A binder for this site had to bury aromatic and aliphatic side chains, spread over helices and strands, while accommodating the acidic residues among them. The target was a bacterial transcription activator effector binding domain-containing protein. All structures and outcomes here were computed from predicted interfaces, not measured.

Target sequence: MEIKTQTIPEMLVLEKEEEIAADDFGAALGKAYEEMATALIAADVGIKGEPFVHYLEVSDEGEIHTNPLKVGFCLPIAKDFLAPESLKIRLRPTFKAAVATFIEDDNDSELIYRLLLEEIQKEQGTFQQESYEYYEEVEGKAETIIQLPYQ

Starting minibinder, 93 residues: STPKDSAKEKAKDFIEKFKKLPQDENVKIVISYSKKIAGSDSSKEIFNLLKELEAEVREILKKDLPIEEKKLFQELLVFVMYSKMWLYKDARQ

Predicted starting complex, target first:
């Protein structure tokens, strides 16, 4: 597991924001990305990166609020377009984050959020009460990346 | 439903969609991967197949493609991407 701070570059993001019961996460995820695919195909807009999850409400103790779960299903895109009302396009600005990269087998996500908050404190930053989670392959291994924005 | 079962059902759907296109090299490759996904009982194997299929589809989309093929490959790319994500999240629970 690796924890560090870094500046995250700006990104054009297609997002489906949902307020759901936590048990509905999988179904909501599938539906959201299918809606995004339909919109992107209709507009002939390319995909620029890996999908990620935006948790809109994270407590100062690092707990993702789940009642309801407020989540954005996100997809980096190549250009702006007129999206259906159910979807949002946002130019996510550059931001500083505490970032953890880890293999899921060996780690408790609750502990990882706490360690990231400690890193923000060390940097004398203000946690923005949100998170981004990416699920990427690094050097042939499936890794989770958690980003906690701070100012 | 489980992300494994969902990935297998979607793979079957894509096989049928791609069979309706001219059977060039690009189409044959994605049908081959989709058949392997549909026939697998292993979430780990499906994840690795989706990763490989994603790489293939991204290379295919760099080419000049007929509009009908381009639309279907883009739809497949989104399926592959979110299925990997869902399988990954499910493995953590």
């Amino acid at each position: 597991m690796e924890i560090k701070t870094q500046t995250i570059p700006e990104m054009l993001v297609l997002e489906k924001e949902e307020e759901i019961a936590a048990d509905d996460f999988g179904a909501a995820l599938g539906k959201a990305y299918e809606e995004m695919a339909t919109a992107l195909i209709a507009a002939d807009v390319g995909i620029k990166g890996e999908p990620f999850v935006h948790y809109l409400e994270v407590s100062d103790e690092g707990e993702i609020h789940t009642n309801p779960l407020k989540v954005g299903f996100c997809l980096p895109i190549a250009k702006d377009f007129l999206a259906p009302e159910s979807l949002k396009i946002r130019l996510r600005p550059t931001f500083k984050a505490a970032v953890a990269t880890f293999i899921e087998d060996d780690n408790d996500s609750e502990l990882i959020y706490r360690l990231l908050l400690e890193e923000i404190q060390k940097e004398q930053g203000t946690f923005q009460q949100e998170s981004y989670e990416y699920y990427e392959e690094v050097e042939g291994k499936a890794e989770t990346i958690i980003q906690l924005p701070y100012q | 439903s489980t992300p494994k079962d969902s990935a297998k059902e979607k793979a079957k759907d894509f096989i049928e969609k791609f069979k309706k296109l001219p059977q060039d090299e690009n189409v044959k490759i994605v049908i081959s991967y989709s058949k392997k996904i549909a026939g697998s009982d292993s979430s780990k194997e499906i994840f690795n197949l989706l990763k490989e299929l994603e790489a293939e589809v991204r290379e295919i989309l760099k080419k000049d493609l007929p509009i009908e093929e381009k639309k279907l490959f883009q739809e497949l790319l989104v399926f592959v991407m979110y299925s990997k994500m869902w399988l990954y999240k499910d493995a953590r629970q």

Each round altered the template, meaning the best design up to that point.

## Round 1: K71R/K89H

As a variant of the starting design, K71R/K89H was predicted to be a far stronger binder, and it became the template. On binder helix 4, Arg71 lay against target Ile41, as lysine had. His89 still touched target Phe25 and hydrogen-bonded to Tyr55, but lost lysine's hydrogen bond to Tyr135 and salt bridge to Glu133. These contacts did not explain the gain, and neither substitution was tested alone.

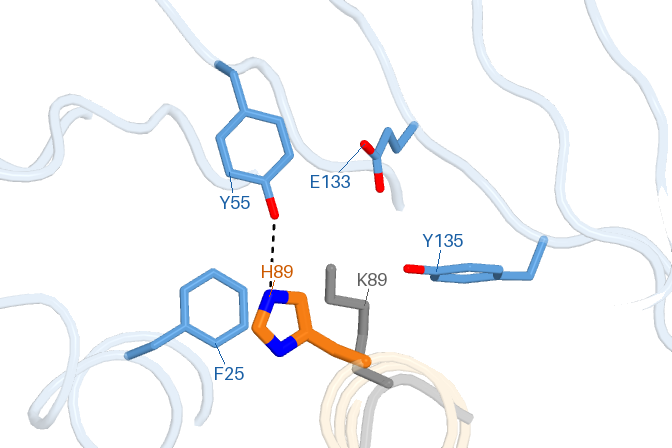
K89H beside target Phe25, Tyr55, Glu133 and Tyr135, with the old side chain gray, the new orange and target residues blue. The close-ups each come from a single predicted structure, whose polar contacts are dashed; the discussion ignores those that don't recur across predictions.

## Round 2: Y82N

Per the model, Y82N probably lowered affinity sharply. The binder's Tyr82, on helix 4, had covered target Leu29, Gly30, Tyr33 and Glu34, hydrogen-bonding to the last. The variant could not be placed reliably; presumably a small amide could not replace the ring's broad surface.

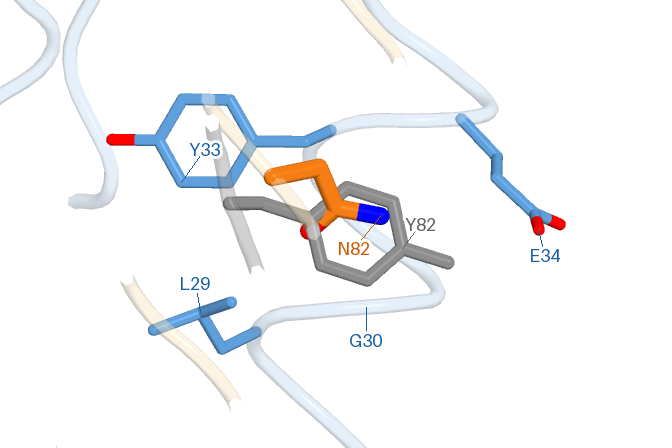
Y82N with target Leu29, Gly30, Tyr33 and Glu34.

## Round 3: K17R/F73M

Once K17R/F73M was in the sequence, predicted affinity was higher, and both substitutions were carried forward. Neither binder position 17 (helix 1) nor 73 (helix 4) consistently touched the target, before or after, so any effect was probably indirect.

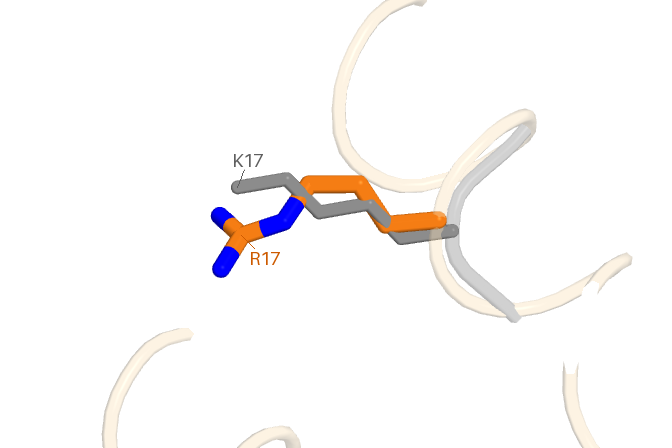
K17R, with no target residue near enough to draw.

## Round 4: M85Y/W86L

The computed effect of M85Y/W86L on binding was strongly unfavorable. On binder helix 4, Met85 had nestled among target Leu29, Tyr33, Pro51, Phe52, Val53 and Tyr135, while Trp86 covered Gly26 and Leu29. No dependable pose emerged for the variant. A rigid tyrosine may have crowded methionine's pocket, or leucine may have covered too little.

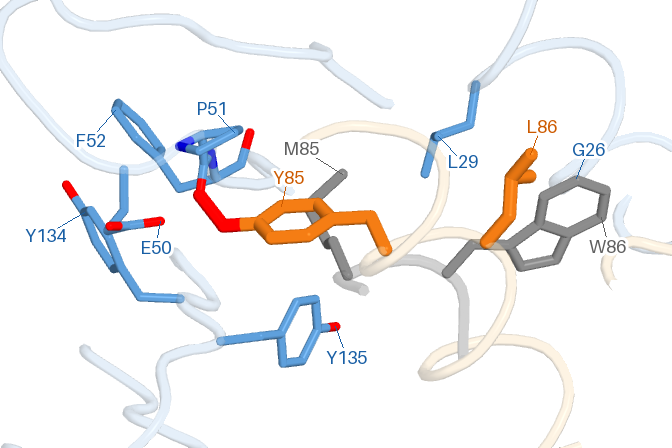
M85Y/W86L near target Gly26, Leu29, Pro51, Phe52 and Tyr135.

## Round 5: Q74W/H89G

The Q74W/H89G form was predicted to perform far worse than the template. Binder Trp74, on helix 4, extended glutamine's contact with target Ile41 to Val45, Gly46 and Ile47. Gly89, lacking a side chain, only grazed target Phe25 and Leu29 and lost the Tyr55 hydrogen bond. Packing also shifted along the helix, and either substitution could have been responsible.

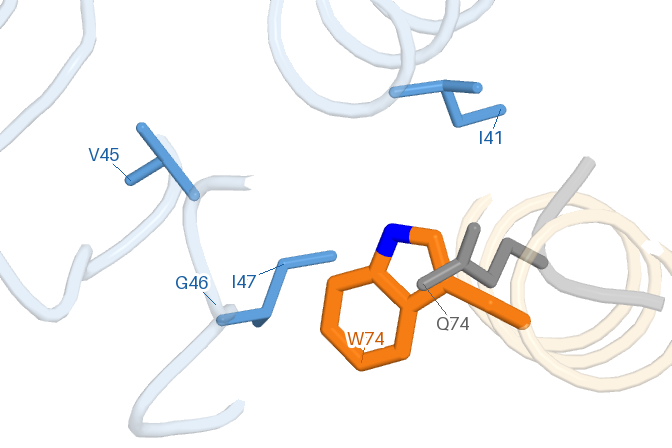
Q74W beside target Ile41, Val45, Gly46 and Ile47.

## Round 6: M81A/H89F

For M81A/H89F, the modelled verdict was a greatly impaired binder. On binder helix 4, Ala81 kept methionine's contact with target Pro51 but not Glu50. Phe89 met target Phe25, Leu29, Val53 and Tyr135 but could not hydrogen-bond to Tyr55. The binder's Arg71 and Gln74 both left target Ile41, suggesting that the helix had shifted.

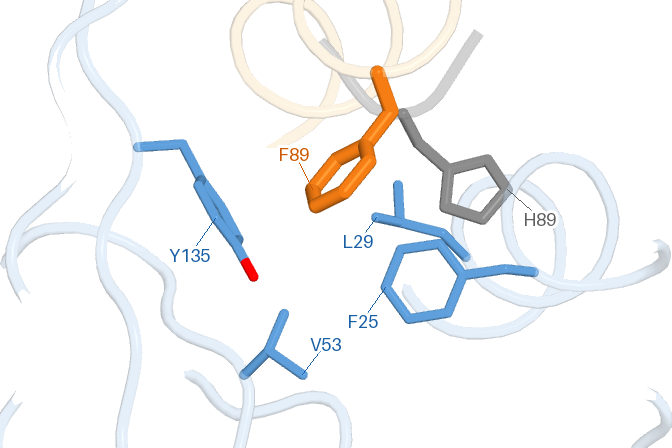
H89F with target Phe25, Leu29, Val53 and Tyr135, the old binder superimposed on the new pose.

## Round 7: F47Y

F47Y made the template a far weaker predicted binder. Phe47, on binder helix 3, had rested on target Ala142, which tyrosine scarcely reached. The added hydroxyl may have been awkward to accommodate, outweighing a hydrogen bond gained between binder Tyr88 and target Thr144.

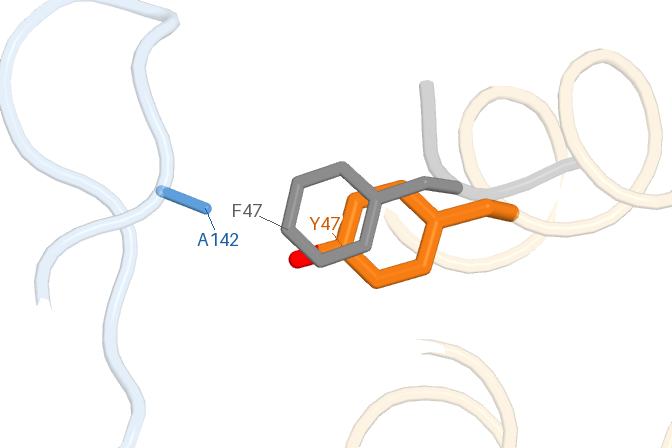
F47Y next to target Ala142.

## Round 8: V78Y

According to the model, V78Y probably reduced affinity. Val78, on binder helix 4, had fitted against target Tyr33 and Ala37. Tyrosine kept Ala37 and reached Leu40, Ile41 and Ile47, but lost Tyr33. The ring seemed too large for valine's niche, so touching more residues did not mean a better fit.

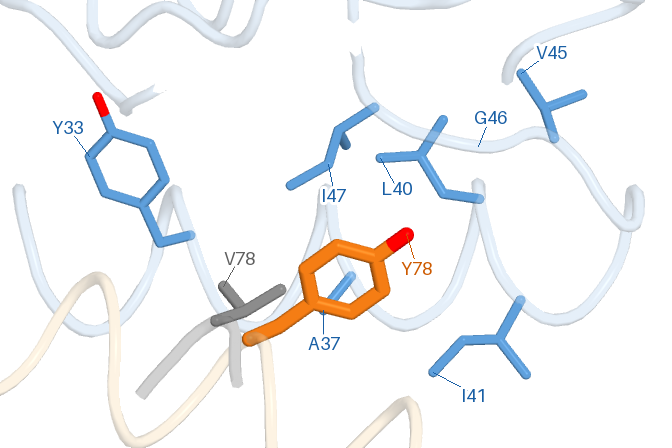
V78Y among target Tyr33, Ala37, Leu40, Ile41 and Ile47.

## Round 9: R58K/Q74E

With R58K/Q74E in place, expected affinity was about unchanged, and the template stayed. Lys58, on binder helix 3, preserved the salt bridge to target Glu50. Binder Glu74 still leaned on target Ile41, though it brought a negative charge near Asp44, with no evident net cost to the pair.

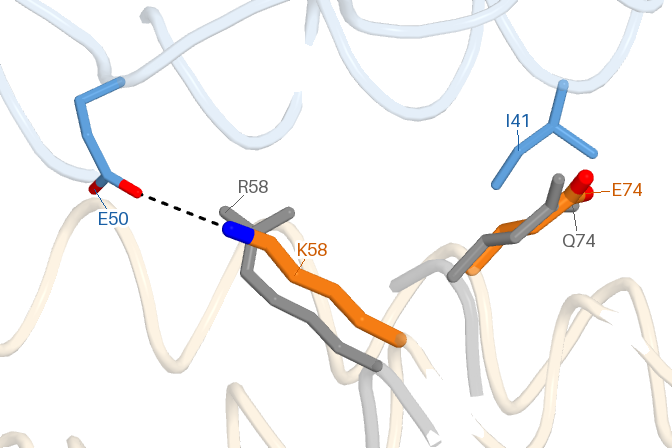
R58K/Q74E with target Glu50 and Ile41.

## Round 10: Y82H

Y82H had a strongly unfavorable effect on predicted binding. Binder His82 retained target Leu29 and Tyr33 but lost Gly30 and Glu34, including the hydrogen bond. Like asparagine, histidine was probably too short and polar to cover this face of the target helix.

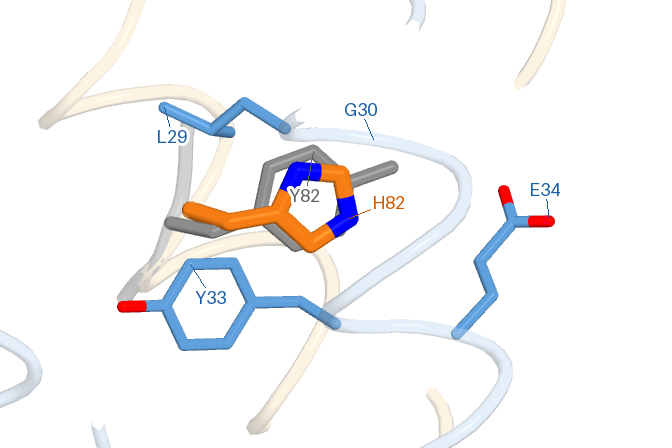
Y82H against target Leu29, Gly30, Tyr33 and Glu34.

## Round 11: F47Y/R71I

In the predictions, the F47Y/R71I form fared far worse than the template. Binder Ile71 touched target Ile41 as arginine had, while Tyr47 lost target Ala142 and found no lasting partner. F47Y alone had already caused a large drop, so the effect of R71I remained unclear.

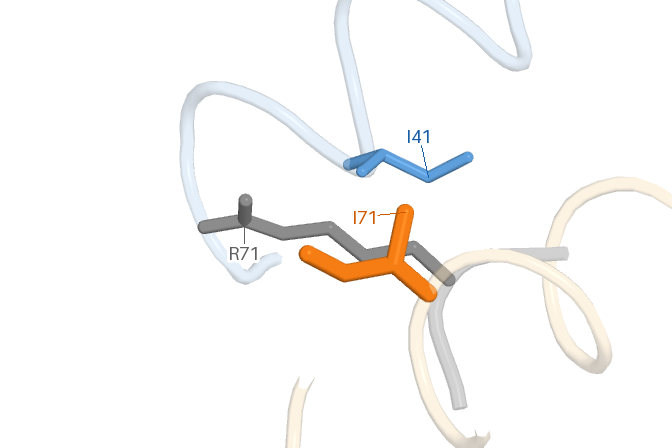
R71I beside target Ile41.

## Round 12: Y88L

The computed verdict on Y88L was a greatly improved binder, which became the template. On binder helix 4, Leu88 kept tyrosine's contacts with target Tyr135 and Ala142 and added Glu136, while binder Phe47 gained contact with target Glu137. The smaller, branched side chain may have let both helices settle against the target's strands.

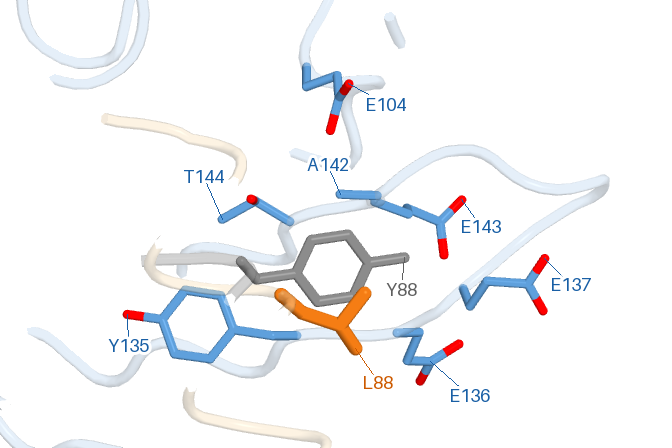
Y88L with nearby target residues, including Tyr135, Glu136, Glu137 and Ala142.

## Round 13: D5E/H89R

D5E/H89R was modelled as about equally effective at binding, and was not carried forward. Binder position 5, on helix 1, made no persistent target contact either way. Arg89 kept histidine's packing against target Phe25 and Tyr135 and added hydrogen bonds to Tyr55 and Tyr135. The cost of ordering and desolvating arginine may have offset them.

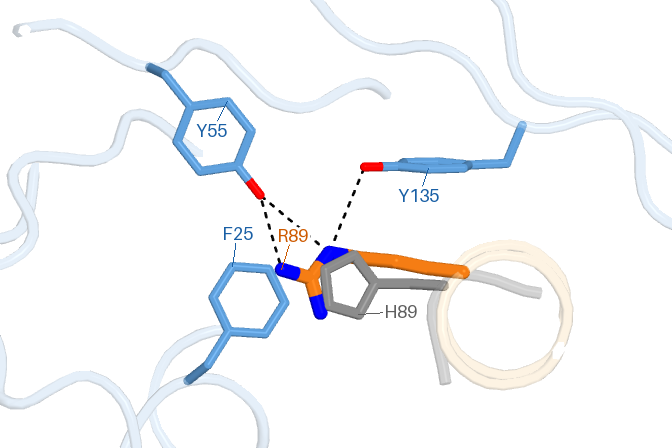
H89R with target Phe25, Tyr55 and Tyr135.

## Round 14: F47W/Y82F

Per the model, F47W/Y82F probably lowered affinity. Binder Trp47 maintained contact with target Glu137. Phe82 kept target Leu29 and Tyr33 but exchanged Gly30 and Glu34 for the nonpolar Met36, Pro51 and Leu75, and binder Met85 lost target Tyr33. The missing hydrogen bond to Glu34 was a plausible cause, though F47W could also have contributed.

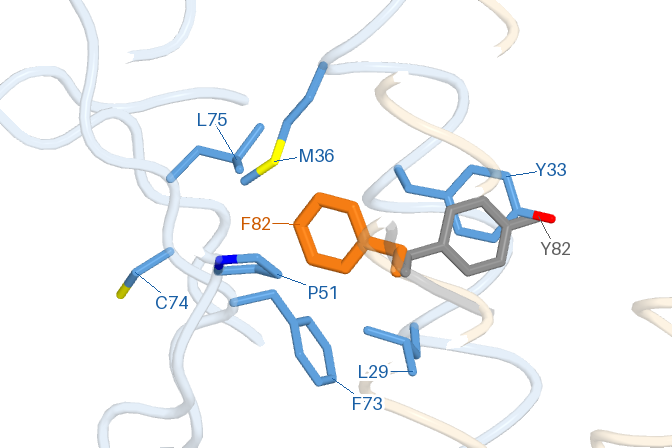
Y82F among target Leu29, Tyr33, Met36, Pro51 and Leu75.

## Round 15: R71T/M81Y

Once R71T/M81Y was introduced, computed affinity was much lower. Binder Thr71 still met target Ile41, and Tyr81 still met Ile47 and Pro51, so their contacts explained little. Binder Trp86 lost target Leu29, perhaps because a bulkier residue at 81 displaced the helix, but neither substitution was isolated.

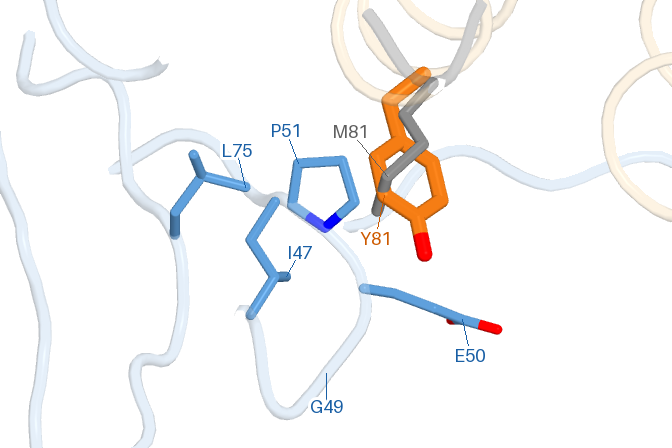
M81Y near target Ile47, Gly49, Glu50, Pro51 and Leu75.

## Round 16: M85I/H89V

The predicted effect of M85I/H89V on binding was highly unfavorable. Binder Val89 retained target Phe25 and Tyr135. Ile85 kept target Leu29, Pro51 and Tyr135 but lost Tyr33, Phe52 and Val53. Branched isoleucine apparently lacked methionine's reach, although valine may have shared the blame.

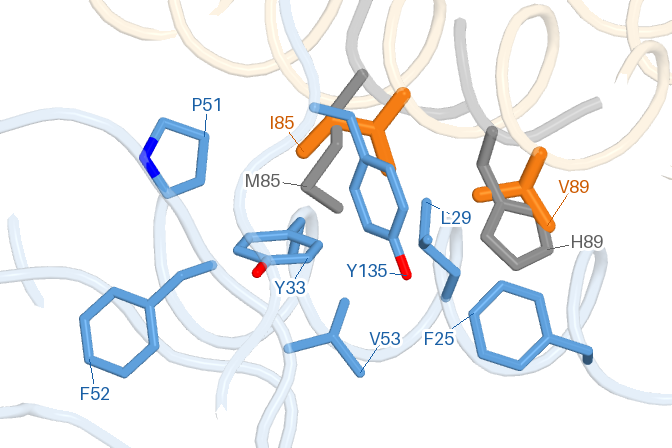
M85I/H89V among target Phe25, Leu29, Tyr33, Pro51, Phe52, Val53 and Tyr135.

## What the predictions favored

The best design was the round 12 variant, carrying K17R/K71R/F73M/Y88L/K89H. It ranked far above the start, with a confidently predicted interface.

Final sequence: STPKDSAKEKAKDFIERFKKLPQDENVKIVISYSKKIAGSDSSKEIFNLLKELEAEVREILKKDLPIEEKRLMQELLVFVMYSKMWLLHDARQ

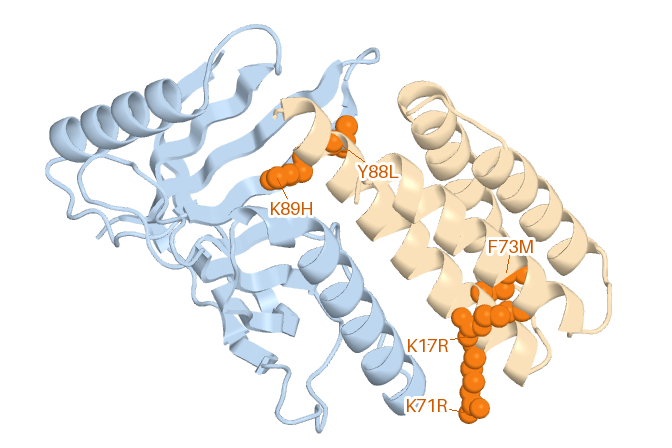
The final complex, with the target pale blue, the binder pale orange and side chains that differ from the start as orange spheres.

Binder helix 4 carried most of the interface. The predictions favored compact Val78 against target Tyr33 and Ala37, Tyr82 with both its ring and its hydrogen bond to target Glu34, and leucine over tyrosine at 88, facing the target's strands. Paired substitutions suggested, less firmly, keeping flexible Met81 and Met85, broad Trp86, and histidine or arginine at 89 beside target Phe25. On binder helix 3, phenylalanine was preferred at 47.

The changes to avoid were shrinking binder Tyr82, putting tyrosine at 47 or 78, and probably altering the shape of Met81 or Met85. Extra contacts and hydrogen bonds did not reliably raise predicted affinity; side chains that matched the available space appeared to matter more.